# Designing a minibinder against a Butyricimonas DUF4843 domain-containing protein

The target is a DUF4843 domain-containing protein from Butyricimonas: MKRITLISFAIGLALSALSCSDDDLMYNVHQKRSVYFDRESKTDTIFFSFVSVEGDDYDYCIPIRVIGKPVNEVQHPVVMVVADSSTARENMHYVMGEVVIPADSVRGVLNIRLNKTGDMKERSYYLYLRFAEDEYFKPIADDNYILSIADGEYSRPDWWKDADLGTFSSDLFKRMLEKYWELEELRPVEYAYFEENYGRLLENAPAWFWSRNYPGIWVKYVLKPVYEYYQEHPTEGVNMPNPDKFI

The starting binder is: SDIENMTKEELLILIRRLGKRIRKLDRQLEETSDSDEAARVEAELKEANDELERAFERHRELAAQ

Modelled complex:
Amino acid sequence: MKRITLISFAIGLALSALSCSDDDLMYNVHQKRSVYFDRESKTDTIFFSFVSVEGDDYDYCIPIRVIGKPVNEVQHPVVMVVADSSTARENMHYVMGEVVIPADSVRGVLNIRLNKTGDMKERSYYLYLRFAEDEYFKPIADDNYILSIADGEYSRPDWWKDADLGTFSSDLFKRMLEKYWELEELRPVEYAYFEENYGRLLENAPAWFWSRNYPGIWVKYVLKPVYEYYQEHPTEGVNMPNPDKFI
Amino acid sequence: SDIENMTKEELLILIRRLGKRIRKLDRQLEETSDSDEAARVEAELKEANDELERAFERHRELAAQ
Repeated sequence: MKRITLISFAIGLALSALSCSDDDLMYNVHQKRSVYFDRESKTDTIFFSFVSVEGDDYDYCIPIRVIGKPVNEVQHPVVMVVADSSTARENMHYVMGEVVIPADSVRGVLNIRLNKTGDMKERSYYLYLRFAEDEYFKPIADDNYILSIADGEYSRPDWWKDADLGTFSSDLFKRMLEKYWELEELRPVEYAYFEENYGRLLENAPAWFWSRNYPGIWVKYVLKPVYEYYQEHPTEGVNMPNPDKFI
Repeated sequence: SDIENMTKEELLILIRRLGKRIRKLDRQLEETSDSDEAARVEAELKEANDELERAFERHRELAAQ
């Protein structure tokens, strides 16, 4: 990926309007801001699975944060793929989007289109990301985002609490996701809010969301129907507690 | 707040603002070790979630008209 900054090349705006000033170029150099991946997980590696995704594509969203004052123009910090550490290939397993930070904001997004391949049932592909230093931005030290892409059983999410939700299993989590997706039809404004803030696979969900964040909808539409399923279909290794205690 | 008097557009803006506040409260609750502070943040979180629920319901009422 090449980054071309035609605006820097067009310093003539300052020269044509006022006396020539070297300070405009030095000012930009002196004011680099830090940029980093604004993720909820505390681990470097995030696991993604196509197991519950319909179709062959998924739009994966990575929140971005800037340290420093916002500026009054749209900005595009550069994300690099660390080739020696990555096994995923562009245009086969993913298509990299552009990082966009709106004017007057310290928050942005990177969208990556993930593409399923048939061998993902047997192996994971890794995409290792970091920010590049450029004229306007410098990365925070040791800020890495490592995405493991597969099509298999769900791994335990960081937010999963066995005492509240029962011993983790991929089957239990898959059934919770299925009930969560039914909200799109039943409660579309709420679903749009949750999809935007937590993700379609709850990959960005906050800890304790089922009891602290709008628990009426999570218990009624998601946890209780899953609990009732396992009451009717006892399953070895599944011991989900009655979620009524959260309301 | 004046949820009853809001338009559908105003309600969506409110929902977004409440989401930002709830996220901040969630982070505070995860980071605090003091039980009195945790109780205060939990009460604020419940209040924000109750307001969010009303905003959702009001939007549904207007959409049904």

Every structure and binding outcome here comes from prediction, and none has been measured.

## The surface around target Y193

Is the binder mutation I22L expected to raise or lower affinity? It is expected to lower it sharply relative to the parent sequence, meaning the best design so far. I22, in the binder's first helix, only grazes target Y193 and N213, yet leucine leaves the binder without a reliable pose. The two side chains are the same size, so isoleucine's branched shape may be what matters.

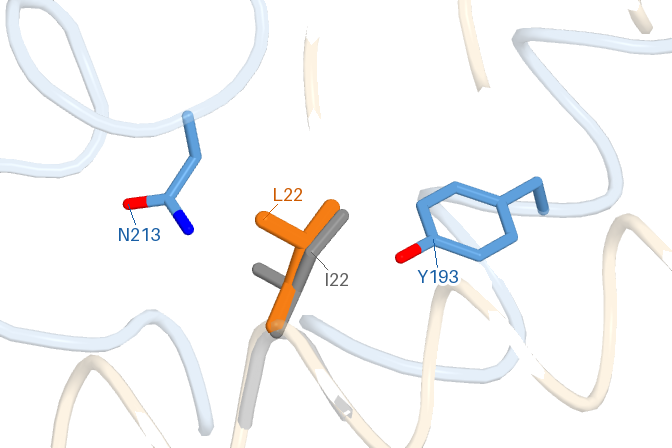
I22L beside target Y193 and N213, with the old side chain gray, the new one orange and target residues blue. Only one of the repeated predictions is pictured each time, with dashes for its possible hydrogen bonds; the text counts only contacts that most of the models share.

Would the F56L design outcompete the parent sequence for the target? No, it is predicted to lose by a wide margin. F56, in the binder's second helix, rests against target V189, E190, Y193 and Y214. With leucine, no convincing complex emerges, which suggests that a smaller hydrophobic group cannot replace the broad ring.

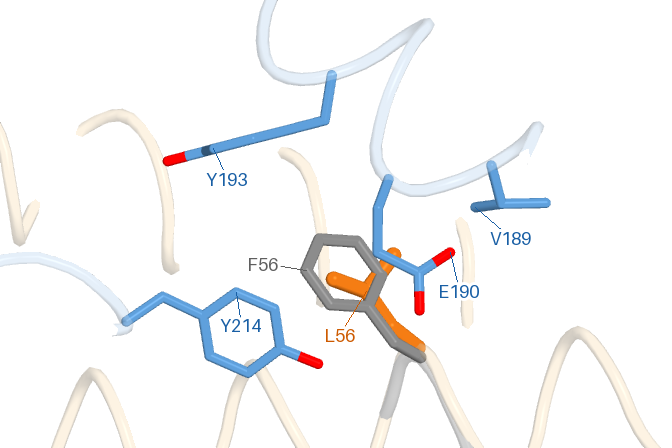
F56L among target V189, E190, Y193 and Y214.

## Target R212 and the stretch from R187 to N197

What does L29M mean for binding? Predicted binding is essentially unaltered, and the parent sequence stays. L29, in the first helix, lies against target R212, which methionine only brushes. Meanwhile binder I22 and L52 gain packing against target Y214, perhaps offsetting the looser contact.

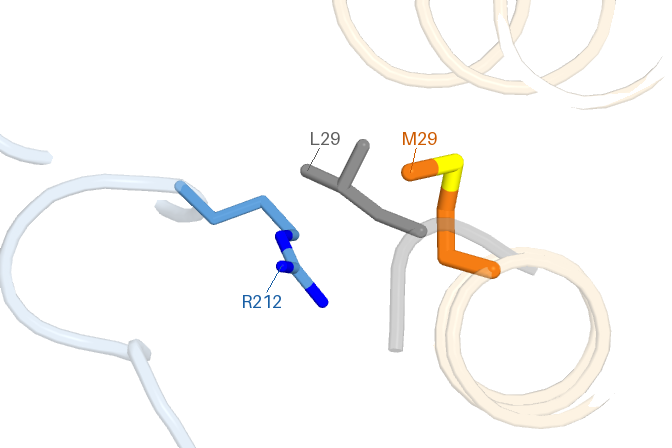
L29M next to target R212.

Briefly, what do R23E, L52V and F56Y together do to binding? They severely impair it in the model. In the parent sequence, R23 hydrogen-bonds to target N197, while L52 and F56 both lean on target Y193. The mutations reverse a charge, shorten a side chain and add a hydroxyl to the ring. The design has no dependable pose, and no single change can be blamed.

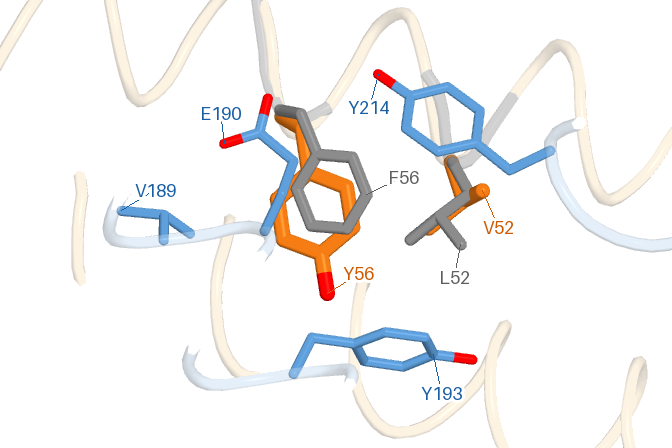
F56Y and L52V with target V189, E190, Y193 and Y214.

How does L29D affect affinity? It has no discernible effect on predicted affinity and is not kept. Aspartate trades leucine's packing on target R212 for a salt bridge, and binder L52 picks up contact with target Y214. Arginine offers both a hydrocarbon stem and a charged tip, which may be why either partner serves about equally.

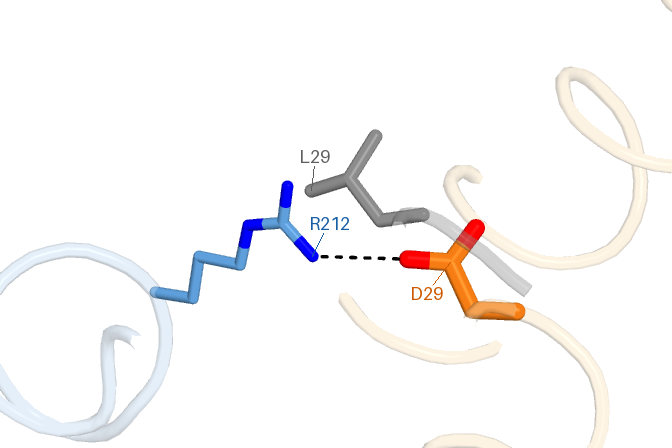
L29D next to target R212.

Is R60D expected to strengthen or weaken binding? It is expected to weaken it greatly. R60, in the second helix, sits close to the like charge of target R187, but also packs against it. Aspartate offers the complementary charge, yet the binder no longer docks convincingly. Arginine's reach and packing may outweigh the repulsion.

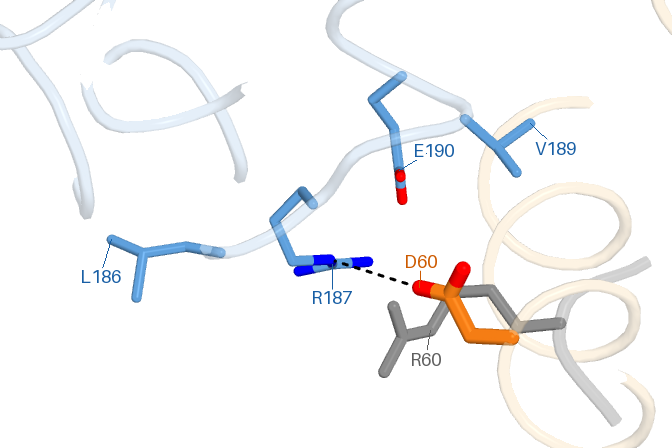
R60D near target L186, R187, V189 and E190.

Would a design with E30M, F56I and E57D outcompete the parent sequence? No, it is predicted to fall far behind. Before the changes, binder E30 skims target A207, F56 covers the patch around target Y193, and E57 forms a salt bridge with target R187. Afterwards the placement is uncertain. Losing the ring is a plausible cause, given F56L, though the other mutations may contribute.

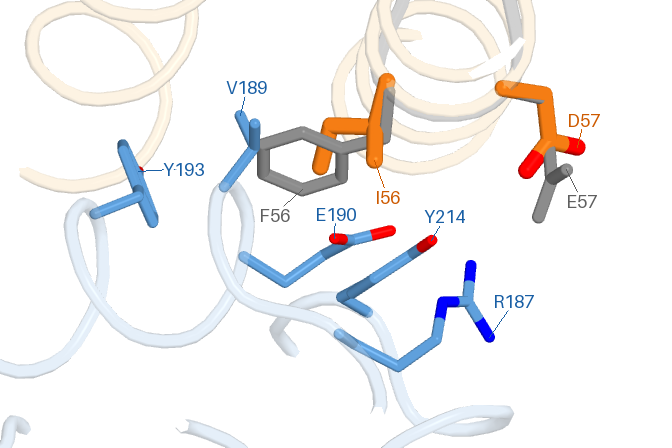
F56I and E57D with target R187, V189, E190, Y193 and Y214.

## The first helix and the target's arginines

What is the consequence of R27E for binding? Modelled binding is about the same, so R27 stays. Glutamate turns a like-charge encounter with target R107 into a salt bridge and packs against target R65 and R107, both in strands. However, binder I15 loses its contact with target Y193, so the local gain may be cancelled elsewhere.

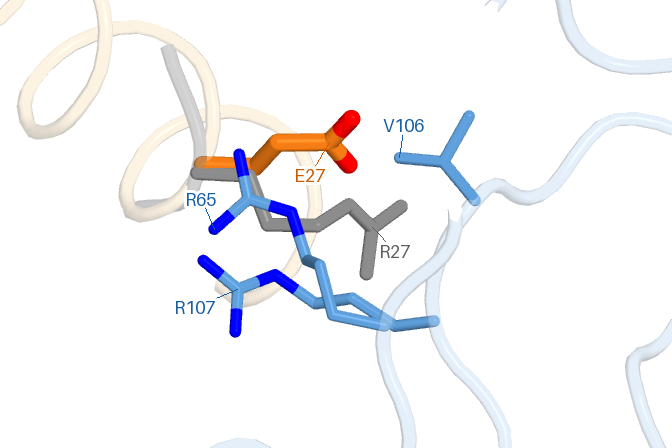
R27E beside target R65, V106 and R107.

In short, what does L29G do to binding? It improves predicted binding, and this design becomes the parent sequence. Glycine gives up leucine's contact with target R212 and makes no lasting contact of its own, while the binder shifts on the target. Removing the side chain may permit a better seating, but the contacts do not explain the gain.

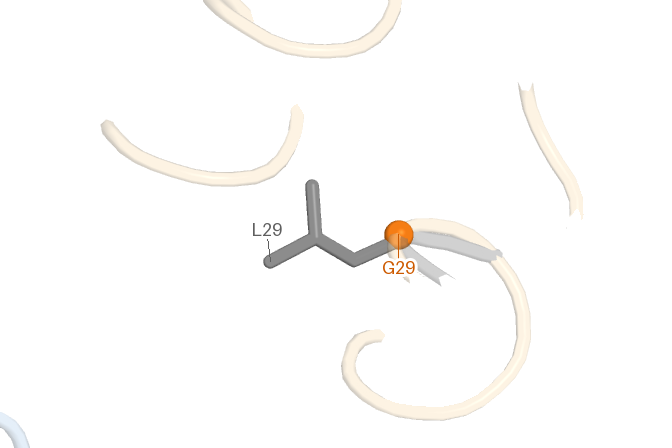
L29G, with no target residue near enough to be drawn.

## The binding faces of both helices

What effect does I22S have on affinity? Computed affinity drops steeply. Binder I22 makes only glancing contact with target Y193, but with small, polar serine there is no trustworthy pose. Together with I22L, this suggests a need for isoleucine's particular hydrophobic shape, possibly to support the binder's own helices.

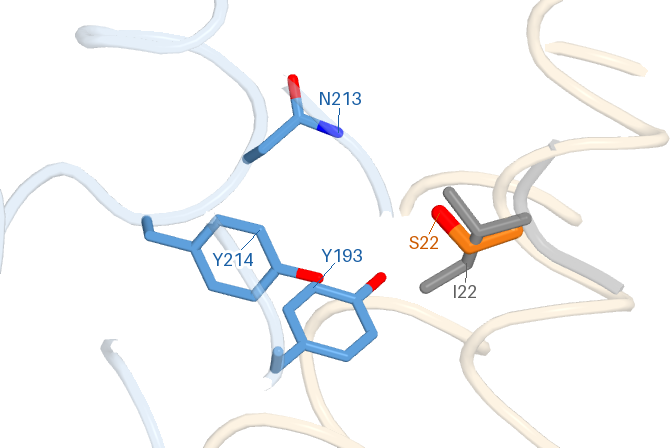
I22S near target Y193, N213 and Y214.

Are I15Y, I22M and F56A together expected to enhance or reduce affinity? They are expected to reduce it greatly. All three original residues meet target Y193, although I22 does so only lightly. The design adds bulk at 15, removes branching at 22 and strips the ring from 56, and it finds no settled placement. Earlier designs make the last two changes suspects, while I15Y cannot be judged separately.

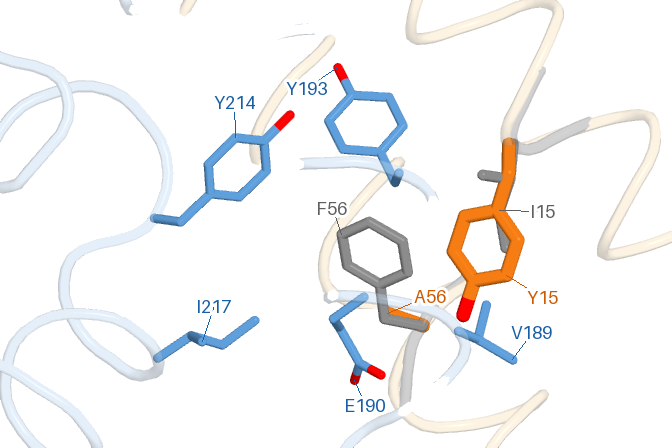
F56A and I15Y with target V189, E190, Y193, Y214 and I217.

Would a design carrying L12H, L45I and E57Q beat the parent sequence to the target? No, it is predicted to lose heavily. Binder L12 packs against target V189, E57 pairs with target R187, and L45 has no persistent contact in this parent sequence. The new design docks unreliably. A more polar residue at 12, the lost charge at 57 or a poorer helix former at 45 could each be responsible.

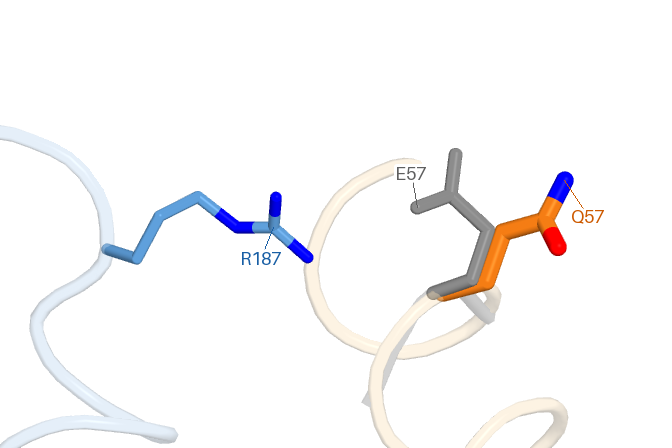
E57Q beside target R187.

How does binding fare with L45K? Predicted binding is much reduced. L45, in the second helix, touches target R212 in the starting design but has no steady partner after L29G. With lysine, no clear binding mode appears. The contacts leave this unexplained, though a positive charge near target R212 or disturbed packing between the binder's helices could play a part.

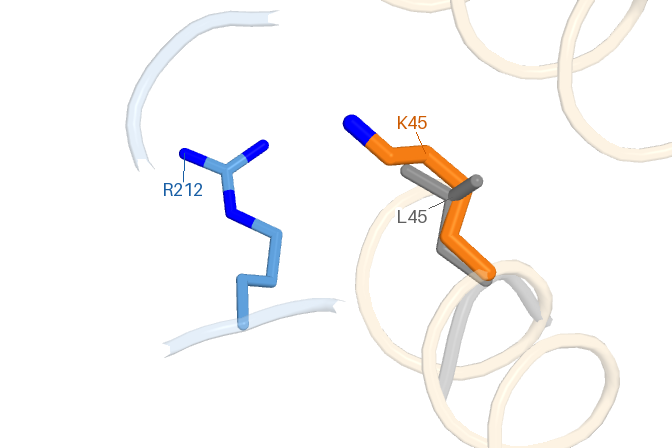
L45K near target R212.

Briefly, how do L52M, F56K and E57K bear on binding? They are predicted to impair it badly. Binder L52 and F56 ordinarily cover target Y193, and E57 attracts target R187. The design yields no credible complex, plausibly because one lysine faces a largely hydrophobic patch and the other an arginine. The three effects cannot be separated.

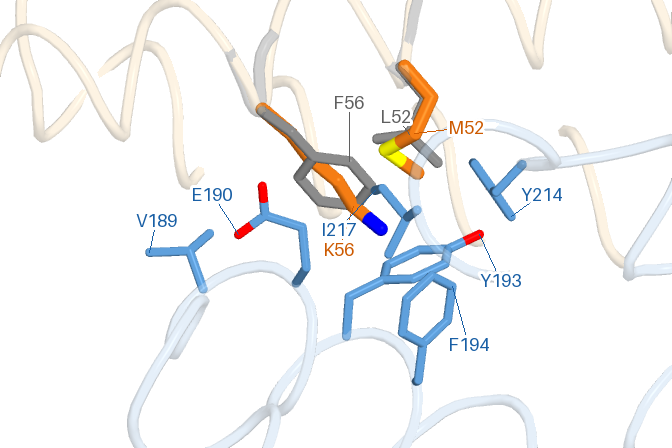
F56K and L52M with target V189, E190, Y193, F194, Y214 and I217.

## The target segment from P206 to Y214

How do D26S, G29L and D36E affect affinity? Predicted affinity rises greatly, and this design becomes the parent sequence. Where binder D26 just reaches target P206, S26 packs against target R212 and makes a backbone hydrogen bond with it. The restored L29 also rests on R212, while position 36 has no stable target contact before or after.

The pose shifts as well. Binder R16 and R23 gain salt bridges with target E196 and E40, respectively, and I22 settles against target N213. Binder L12 leaves target V189, and N49 loses a hydrogen bond to target N213. Since G29L restores the starting residue, only D26S and D36E separate this design from the start. Serine's place at the interface makes it the likelier contributor, but neither is tested alone.

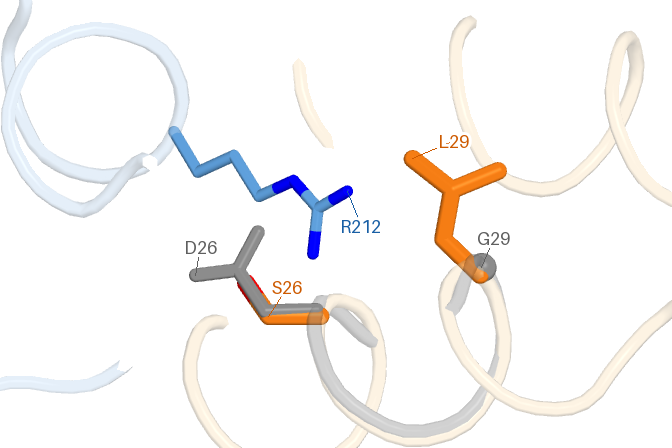
D26S and G29L beside target R212.

Is N49V expected to raise or lower affinity? It is expected to lower it sharply, so the parent sequence stands. N49, in the second helix, hydrogen-bonds to the backbone of target R212 and Y214. Valine's side chain cannot make those bonds and is less suited to a helix, either of which may explain why the pose becomes uncertain.

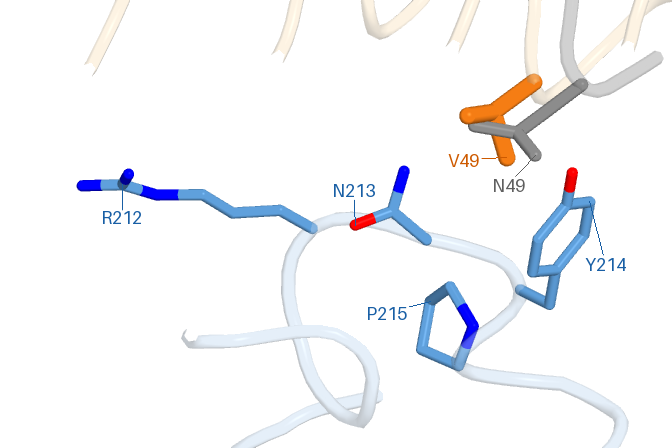
N49V with target R212, N213, Y214 and P215.

## The whole interface

The best design overall carries D26S and D36E and is predicted to bind far better than the start, with a confidently modelled interface: SDIENMTKEELLILIRRLGKRIRKLSRQLEETSDSEEAARVEAELKEANDELERAFERHRELAAQ

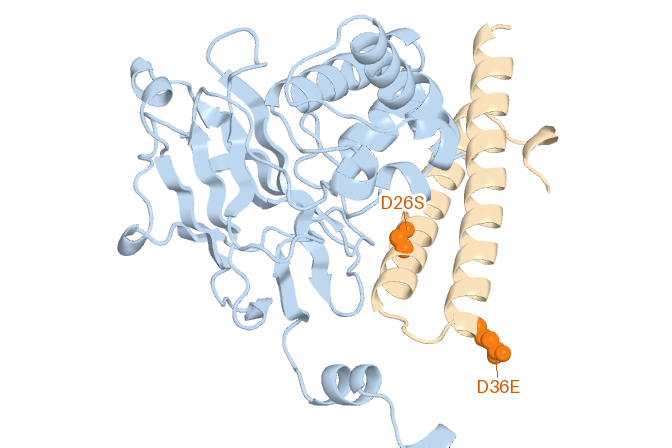
The final complex, with the target pale blue, the binder pale orange and side chains that differ from the start as orange spheres.

What does this target want from a binder? The predictions favor a hydrophobic center, with phenylalanine at binder position 56 against target V189, E190, Y193 and Y214, and binder I15 and L52 helping to cover Y193. They also favor isoleucine at 22, leucine over lysine at 45, asparagine at 49 to bond with the target backbone, and a long arginine at 60, which in the final design packs on target R187 and pairs with target E190.

Around that center, the favored design places a small serine at 26 against target R212 and has arginines at 16 and 23 facing target E196 and E40. Position 29 is tolerant, and its best residue may depend on its neighbors and the pose.

The predictions argue against removing the ring at 56, putting leucine or serine at 22, or using valine at 49. They also caution against matching charges by proximity alone: acidic residues facing target arginines bring no predicted gain at binder positions 27 and 29, and a large loss at 60.